The target is a DUF7079 domain-containing protein from Deinococcus, possibly a single domain of it. The site covers two helical stretches and the loops that follow them, and the binder is an antibody Fv. All structures here, and all verdicts on how a substitution affects binding, come from computation rather than measurement.

Target sequence: MTSDLARRRVAWEALSELFLDTEPDLEAIARRLGRSGFDVAELDHILRGEVAPVLGGNLLAVAGVWDAFDLEPIEARYRAGRRRPGLLGRLACHLIRDDWARVRAGMEGELR

Starting Fv, numbered sequentially along each chain: VH: QVQLQQPGTELVKPGASVKLSCKASGYFFTVLDMHWVKQRPGQGLEWIGHIDPDDGDTNYNEKFKRMATLTVDKSSSTAYMQLSSLTSEDSAVYYCARELVGSNGAMGYWGQGTSVTVSS VL: EIQMTQTTSSLSASLGDRVTISCRASQDISDYLNWYQQKPDGTVKLLIYYATSLGSGVPSRFSGSGSGTDYSLTISNLEQEDIATYFCQQAYSSPLTFGGGTKLEIK

Folding the sequences together gives this model.
């Protein structure tokens, strides 16, 4: 549905910042995700299956994207029904796992 | 753990004001809205309003709009509710509650409440 | 303003029972319905959100059901710790409103 896609674009944009070459603002990411309309388990699935497989390569590139990503490739893959993380997606999620854990803790109330 | 710390009791004279605090810890304070709820002794729950801790934007129940003011202090991760021109009908327990991630107005985490007694 | 009605104000049941608490909205609230438990000491906990979704750390013996204007909370295998007052709350439109509560007692 159109409204579901709008919610996913909010989540995609916020999650994509975990893959930029710049240091992410984890609190700002958490704030946008907290207002996306998805719970944390849903956001984890979106990250692993929808965002990381598309953008994970930027973490492995020498001169990657440091400003902002084009979200159209994420949307195209989603519309094609592909939601599995794959090997690249799993590696990318591992590389950002500490940042993602901090974002989740800040939303779920598990900050130390 | 989301923790919302509220003082246990406040004793106030009629016509006075009181400023109730709700100190948040364990999460990024600006991520989700803070709600305030009133409960008179032996009565049900009434929603007073909520505040976005990031920009201070508020939404009030019209019933409480002229006597309740919601604010936040980001530096201390503390939400406040000022109640003004108090009467004996304002004697109640007042809760703060943080919205649940992924919900739309569900109050996922509650303080223990502050008991306000208005008497002369 | 949307009015939330819990017609049963008090309910007695035995340990191990299945109990169902009803809540009716004055208009269709599209599953934006939450359930809260308030213990006798005043402690409030979210049980169910969005009509059927279980809150964090809430035992699976709690479940929500319903749609439109009619919603229910079911507690299976009633335990002593379930002595509390249960409130429904709509989140469809401002102001957010609660039902009057249903006090559950163990006989």
């Amino acid at each position: 549905m159109t409204s579901d896609l709008a919610r996913r674009r909010v989540a995609w944009e916020a999650l994509s910042e975990l893959f930029l070459d710049t240091e992410p603002d984890l609190e700002a990411i958490a704030r946008r995700l907290g207002r996306s309309g998805f719970d944390v388990a849903e956001l984890d699935h979106i990250l692993r299956g929808e965002v990381a497989p598309v953008l994970g390569g930027n973490l492995l590139a020498v001169a990657g994207v440091w400003d902002a990503f084009d979200l159209e490739p994420i949307e195209a893959r989603y519309r094609a029904g592909r939601r599995r993380p794959g090997l690249l997606g799993r590696l990318a999620c591992h590389l950002i796992r500490d940042d993602w854990a901090r974002v989740r803790a800040g939303m779920e109330g598990e900050l130390r | 753990q989301v923790q919302l710390q509220q003082p246990g009791t406040e004793l106030v004279k009629p016509g006075a004001s009181v400023k109730l605090s709700c100190k948040a810890s364990g999460y990024f304070f600006t991520v989700l809205d803070m709600h305030w709820v009133k409960q008179r002794p032996g009565q049900g729950l009434e929603w007073i309003g909520h505040i976005d801790p990031d920009d201070g934007d508020t939404n009030y129940n019209e019933k409480f709009k002229r006597m309740a003011t919601l604010t936040v202090d980001k530096s201390s991760s503390t939400a406040y509710m000022q109640l003004s021109s108090l009467t004996s009908e304002d004697s109640a327990v007042y809760y703060c509650a943080r919205e649940l991630v992924g919900s739309n107005g569900a109050m996922g985490y509650w303080g223990q409440g502050t008991s306000v007694t208005v008497s002369s | 303003e949307i009015q939330m009605t819990q017609t049963t104000s008090s309910l007695s049941a035995s340990l191990g029972d299945r109990v169902t608490i009803s809540c009716r909205a004055s208009q269709d609230i599209s599953d934006y319905l939450n359930w809260y438990q308030q213990k006798p000491d005043g402690t409030v906990k979210l049980l169910i959100y969005y009509a059927t979704s279980l809150g964090s750390g809430v035992p699976s013996r709690f479940s929500g059901s319903g749609s439109g204007t009619d919603y229910s909370l079911t507690i299976s295998n009633l335990e002593q710790e379930d002595i509390a007052t249960y409130f429904c709350q709509q989140a469809y439109s401002s102001p957010l409103t609660f039902g009057g509560g249903t006090k559950l007692e163990i006989k």

At the start, VH makes the contacts. VH Phe28 and Val31 pack around target Ala30, while VH Asp33 and Asp52 pair with target Arg35. VH Val101 rests against target Val40 and Met107, and the backbone of VH Gln1, Val2 and Gly26 hydrogen-bonds to the target's Gly109 to Leu111 loop.

## Mutant 1

VH Tyr27Phe/Leu32Phe/Asp54Tyr is predicted to destabilize the complex greatly relative to the start. Beforehand, Tyr27 grazes target Gly106, Gly109 and Leu111, Leu32 lies against target Gly34, and Asp54 forms a salt bridge with target Arg31. The mutant cannot be placed reliably on the target, and no single substitution can be blamed.

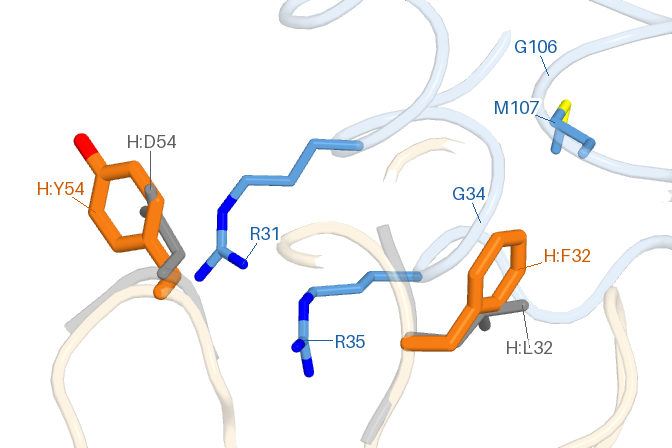
VH Leu32Phe/Asp54Tyr near target Arg31, Gly34 and Arg35, with old side chains gray, new ones orange and target residues blue. Throughout, dashed lines are the polar contacts of just the one model drawn; the description keeps to bonds found in a majority of the models.

## Mutant 2

With VH Asp33Glu/Arg98Asp/Val101Thr, predicted affinity falls sharply. No dependable model of the complex emerges, but each change could disturb a contact. The acid paired with target Arg35 lengthens, the hydrogen-bond donor to the target Met107 backbone disappears, and a hydroxyl enters the nonpolar contact with target Val40 and Met107.

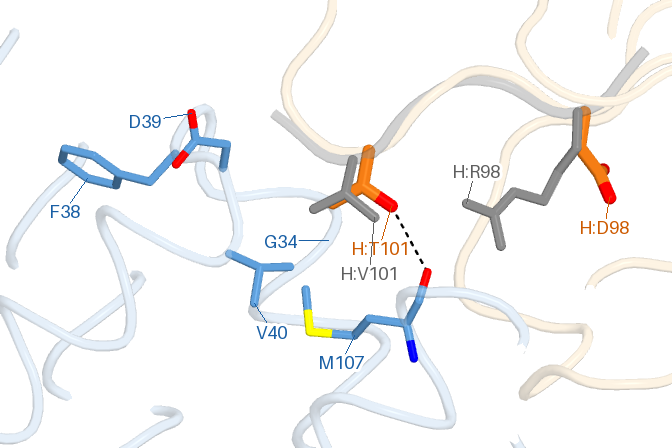
VH Arg98Asp/Val101Thr beside target Asp39, Val40 and Met107.

## Mutant 3

VH Asp54Tyr with VL Ser30Asp/Ala91Ser comes out ahead in the prediction and becomes the current lead. In CDR-H2, Tyr54 gives up the salt bridge to target Arg31 but still lies against it, a pairing that suits an aromatic ring. VH Asp52 takes over the bridge, and the VH Thr30 backbone switches its hydrogen bond from target Arg35 to Arg31. Neither VL position steadily touches the target, though their share in the gain is unknown.

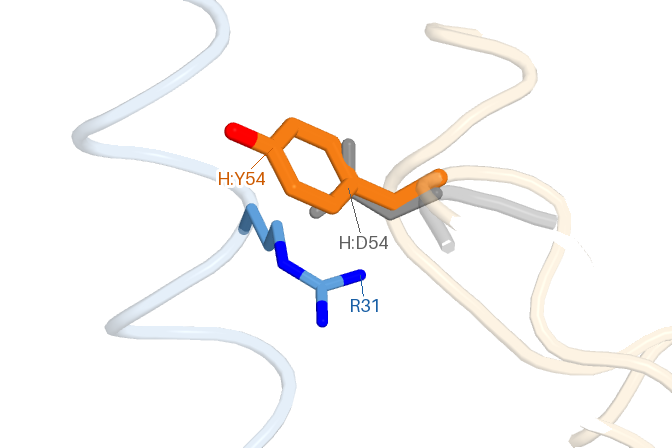
VH Asp54Tyr beside target Arg31.

## Mutant 4

VH Tyr27His/Val101Ile comes out far behind the current lead in the prediction. His27 only brushes target Gly106 and Gly109, as tyrosine does. In CDR-H3, Ile101 keeps target Val40 and Met107 but trades Asp39 for Gly34. The extra bulk may fit poorly, or Tyr27 may help shape CDR-H1.

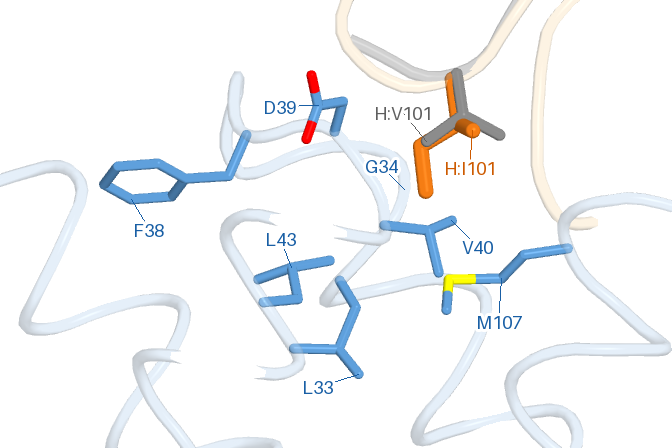
VH Val101Ile among target Gly34, Asp39, Val40 and Met107.

## Mutant 5

VH Phe28Ser/Asp33Glu/Val101Leu is predicted to destabilize the complex severely, and its placement is uncertain. Serine probably cannot replace the Phe28 ring against target Leu26, Glu27, Ala30 and Gly106. The longer side chains facing target Arg35 and Val40 may also contribute.

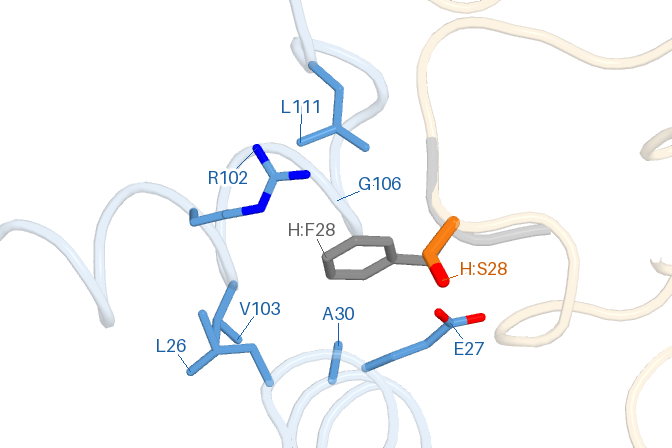
VH Phe28Ser, overlaid on the earlier pose, with target Leu26, Glu27, Ala30 and Gly106.

## Mutant 6

Predicted affinity rises with VH Ala106Gly, which joins the current lead. This CDR-H3 position has no lasting target contact in either form. Elsewhere, VH Arg98 gains a salt bridge to target Glu108, VH Val2 settles against that glutamate, and VH Val101 reaches target Gly34. Glycine's backbone freedom may let the loop seat better.

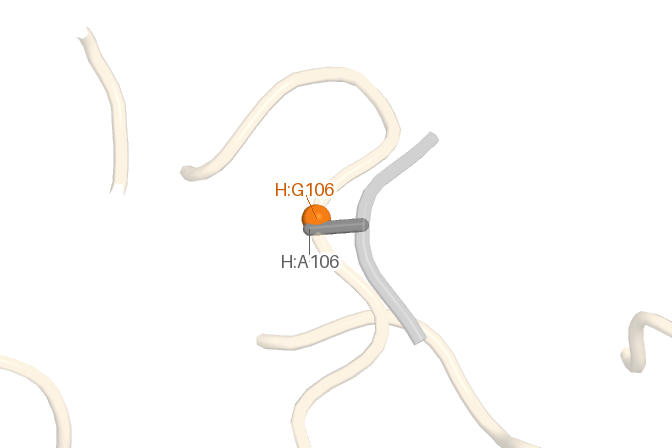
VH Ala106Gly, with no target residue close enough to draw.

## Mutant 7

VH Leu32Gly comes out behind in the prediction. This CDR-H1 position loses its packing against target Gly34, and the neighboring VH Thr30 and Val31 lose their backbone hydrogen bonds to target Arg31 and Arg35. New backbone bonds form along target Gly109 to Leu111 but apparently do not compensate. Leucine may help hold CDR-H1 in shape.

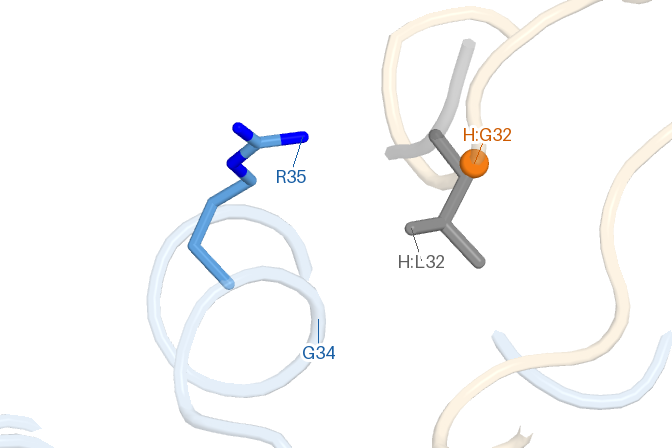
VH Leu32Gly next to target Gly34 and Arg35.

## Mutant 8

With VH Gly105Asn, predicted affinity falls steeply. Neither residue engages the target steadily. VH Val2 and Arg98 let go of target Glu108, and VH Val31 of target Met107, while CDR-H1 gains contact with target Leu111. The cost seems indirect, perhaps because CDR-H3 takes a turn that is easier for glycine.

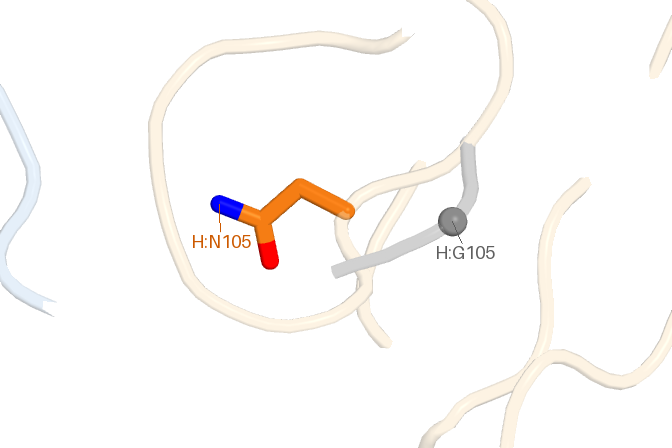
VH Gly105Asn, with the old binder overlaid on the new pose and no target residue in drawing range.

## Mutant 9

VH Thr30Gln is predicted to destabilize the complex strongly. Glutamine keeps both the hydrogen bond to target Glu27 and the backbone bond to target Arg31, so its own contacts do not explain the drop. Farther off, VH Val2 and Arg98 lose target Glu108, and VH Val31 loses target Met107.

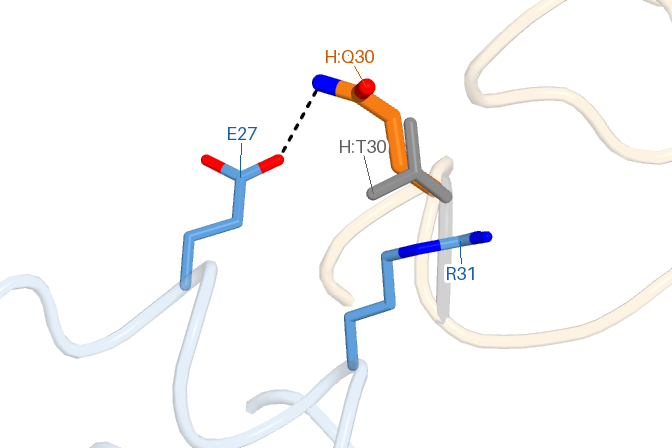
VH Thr30Gln with target Glu27 and Arg31.

## Mutant 10

The prediction puts VH Glu99Lys/Gly105Asn behind the current lead. Neither CDR-H3 position holds a target contact before or after. The VH N-terminus shifts from target Glu108 to Gly109, and VH Val31 loses target Arg35 and Met107. The setback is milder than with Gly105Asn alone, suggesting that Lys99 offsets some of the cost.

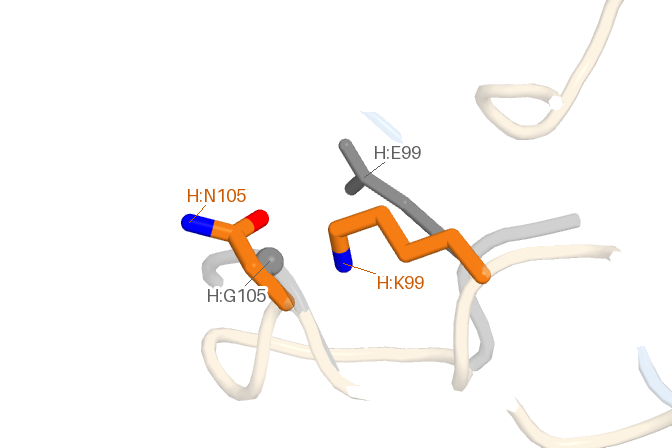
VH Glu99Lys/Gly105Asn, with no target residue near enough to show.

## Mutant 11

VH Gly108Ala leaves predicted affinity about level and is not kept. This CDR-H3 position makes no stable target contact with or without the methyl group. VH Leu32 slips off target Gly34 at no evident cost, so that contact alone may matter little.

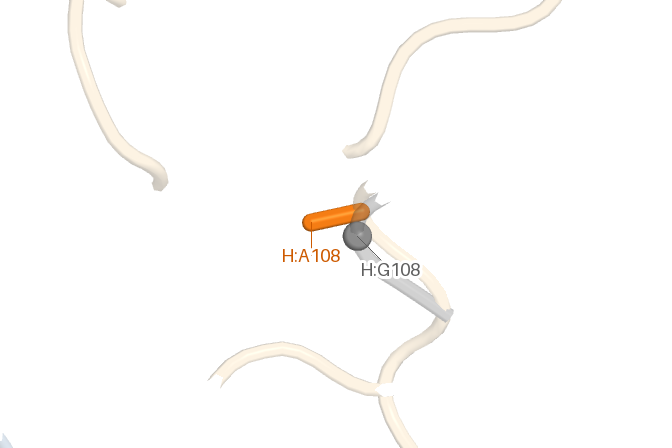
VH Gly108Ala, too far from the target for any of its residues to appear.

## Mutant 12

VH Glu99Lys/Asn104Arg is predicted to stabilize the complex, and both substitutions enter the current lead. Neither position touches the target consistently, before or after. However, VH Ser103 now hydrogen-bonds to the backbone of target Gly37, and VH Gly26 to that of target Glu110. VH Val2 and Arg98 release target Glu108, and VH Leu32 leaves target Gly34, so those contacts appear dispensable. A more positive CDR-H3 may suit the acidic surface around target Asp39, though the two substitutions' contributions cannot be separated.

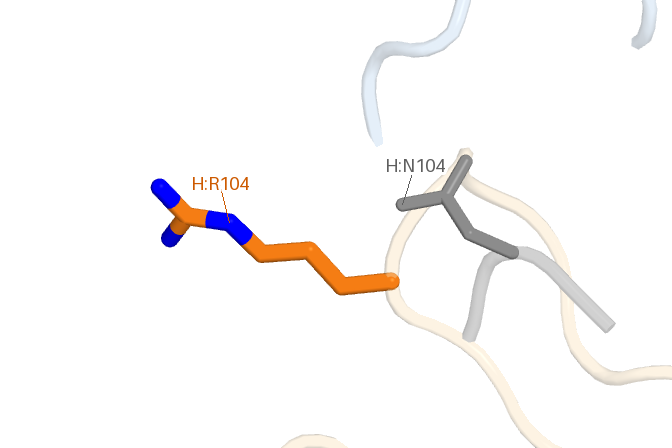
VH Asn104Arg, with the old binder superposed on the new pose and no target residue close enough to draw.

## Mutant 13

VH Phe28Pro/Val31Phe/Tyr109Leu lands far behind in the prediction, with no trustworthy bound structure. Proline removes the aromatic ring and the amide hydrogen at a position whose backbone bonds to target Gly106. Phe31 may crowd target Ala30 and Arg31, and Leu109 lacks the hydroxyl with which tyrosine bonds to the target Glu108 backbone. Any of these could be responsible.

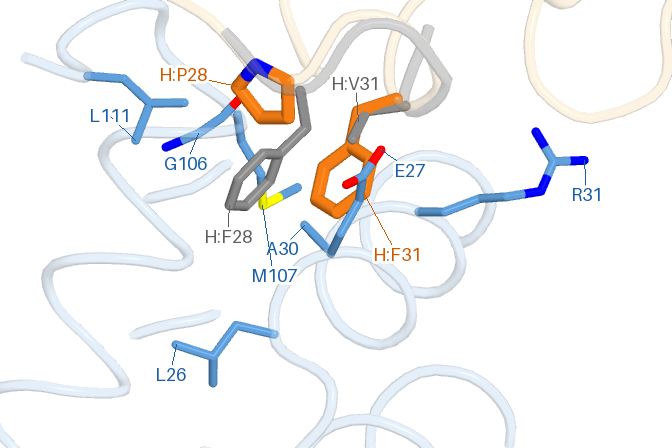
VH Phe28Pro/Val31Phe, overlaid on the earlier pose, near target Ala30, Arg31 and Gly106.

## Mutant 14

For VH Tyr27Thr/Phe28Trp, predicted affinity falls a long way. Thr27 replaces a glancing contact with a hydrogen bond to the target Gly106 backbone and packing against Gly109, and Trp28 additionally reaches target Leu26, Arg102 and Val103. CDR-H3 gains contacts too. Yet VH Thr30 and Asp52 lose their bonds to target Arg31, and VH Gly26 its bond to target Glu110. The reshaped CDR-H1 may gain surface at the expense of these polar pairings.

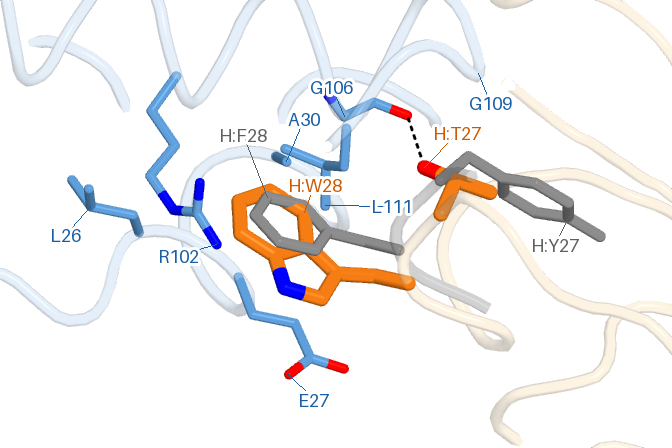
VH Tyr27Thr/Phe28Trp among target Leu26, Arg102, Gly106 and Gly109.

## Mutant 15

VH Arg98Ile is predicted to destabilize the complex heavily. From the base of CDR-H3, arginine donates a hydrogen bond to the target Met107 backbone, whereas isoleucine finds no lasting partner. VH Val31 also loses its bond to target Arg35, and VH Ser103 its packing against target Gly37. A long, positive donor probably suits the exposed carbonyls at this helix end.

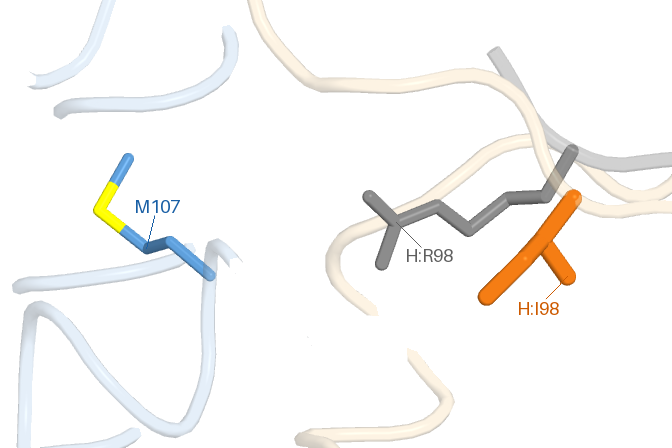
VH Arg98Ile next to target Met107.

## Overall best and what the target favors

Mutant 12 is the best design, far ahead of the start in the prediction. It carries VH Asp54Tyr/Glu99Lys/Asn104Arg/Ala106Gly and VL Ser30Asp/Ala91Ser.

Final Fv: VH: QVQLQQPGTELVKPGASVKLSCKASGYFFTVLDMHWVKQRPGQGLEWIGHIDPYDGDTNYNEKFKRMATLTVDKSSSTAYMQLSSLTSEDSAVYYCARKLVGSRGGMGYWGQGTSVTVSS VL: EIQMTQTTSSLSASLGDRVTISCRASQDIDDYLNWYQQKPDGTVKLLIYYATSLGSGVPSRFSGSGSGTDYSLTISNLEQEDIATYFCQQSYSSPLTFGGGTKLEIK

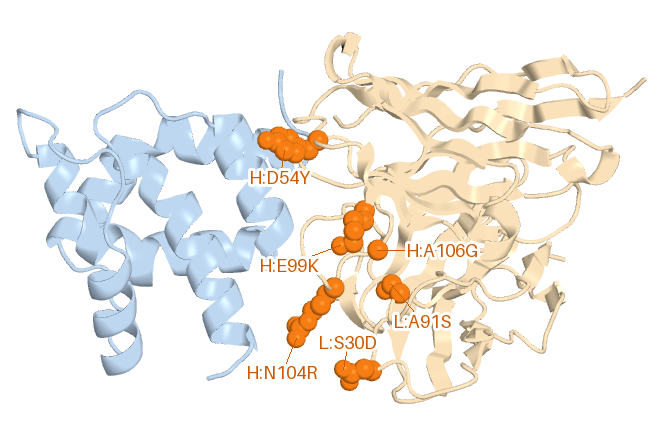
The final complex, with the target pale blue, the binder pale orange and side chains that differ from the start as orange spheres.

The predictions favor an interface carried by VH. Its nonpolar contacts come from Phe28 and Val31 around target Ala30, and from a compact Val101 on target Val40 and Met107. VH Asp33, Asp52 and Tyr54 meet target Arg31 and Arg35 with acids and a ring. These preferences rest on modelled contacts and combined substitutions. Single substitutions give firmer support to VH Arg98 as donor to the target Met107 backbone, and to VH Thr30 and Leu32.

In CDR-H3, the predictions favor glycine at VH 105 and 106 and the basic pair Lys99 and Arg104, with Ser103 bonding to target Gly37. They disfavor a nonpolar replacement for VH Arg98, a longer side chain at VH 30, removing the one at VH 32 and, in the combinations tried, extra bulk at VH 28, 31 or 101, even when it adds contacts.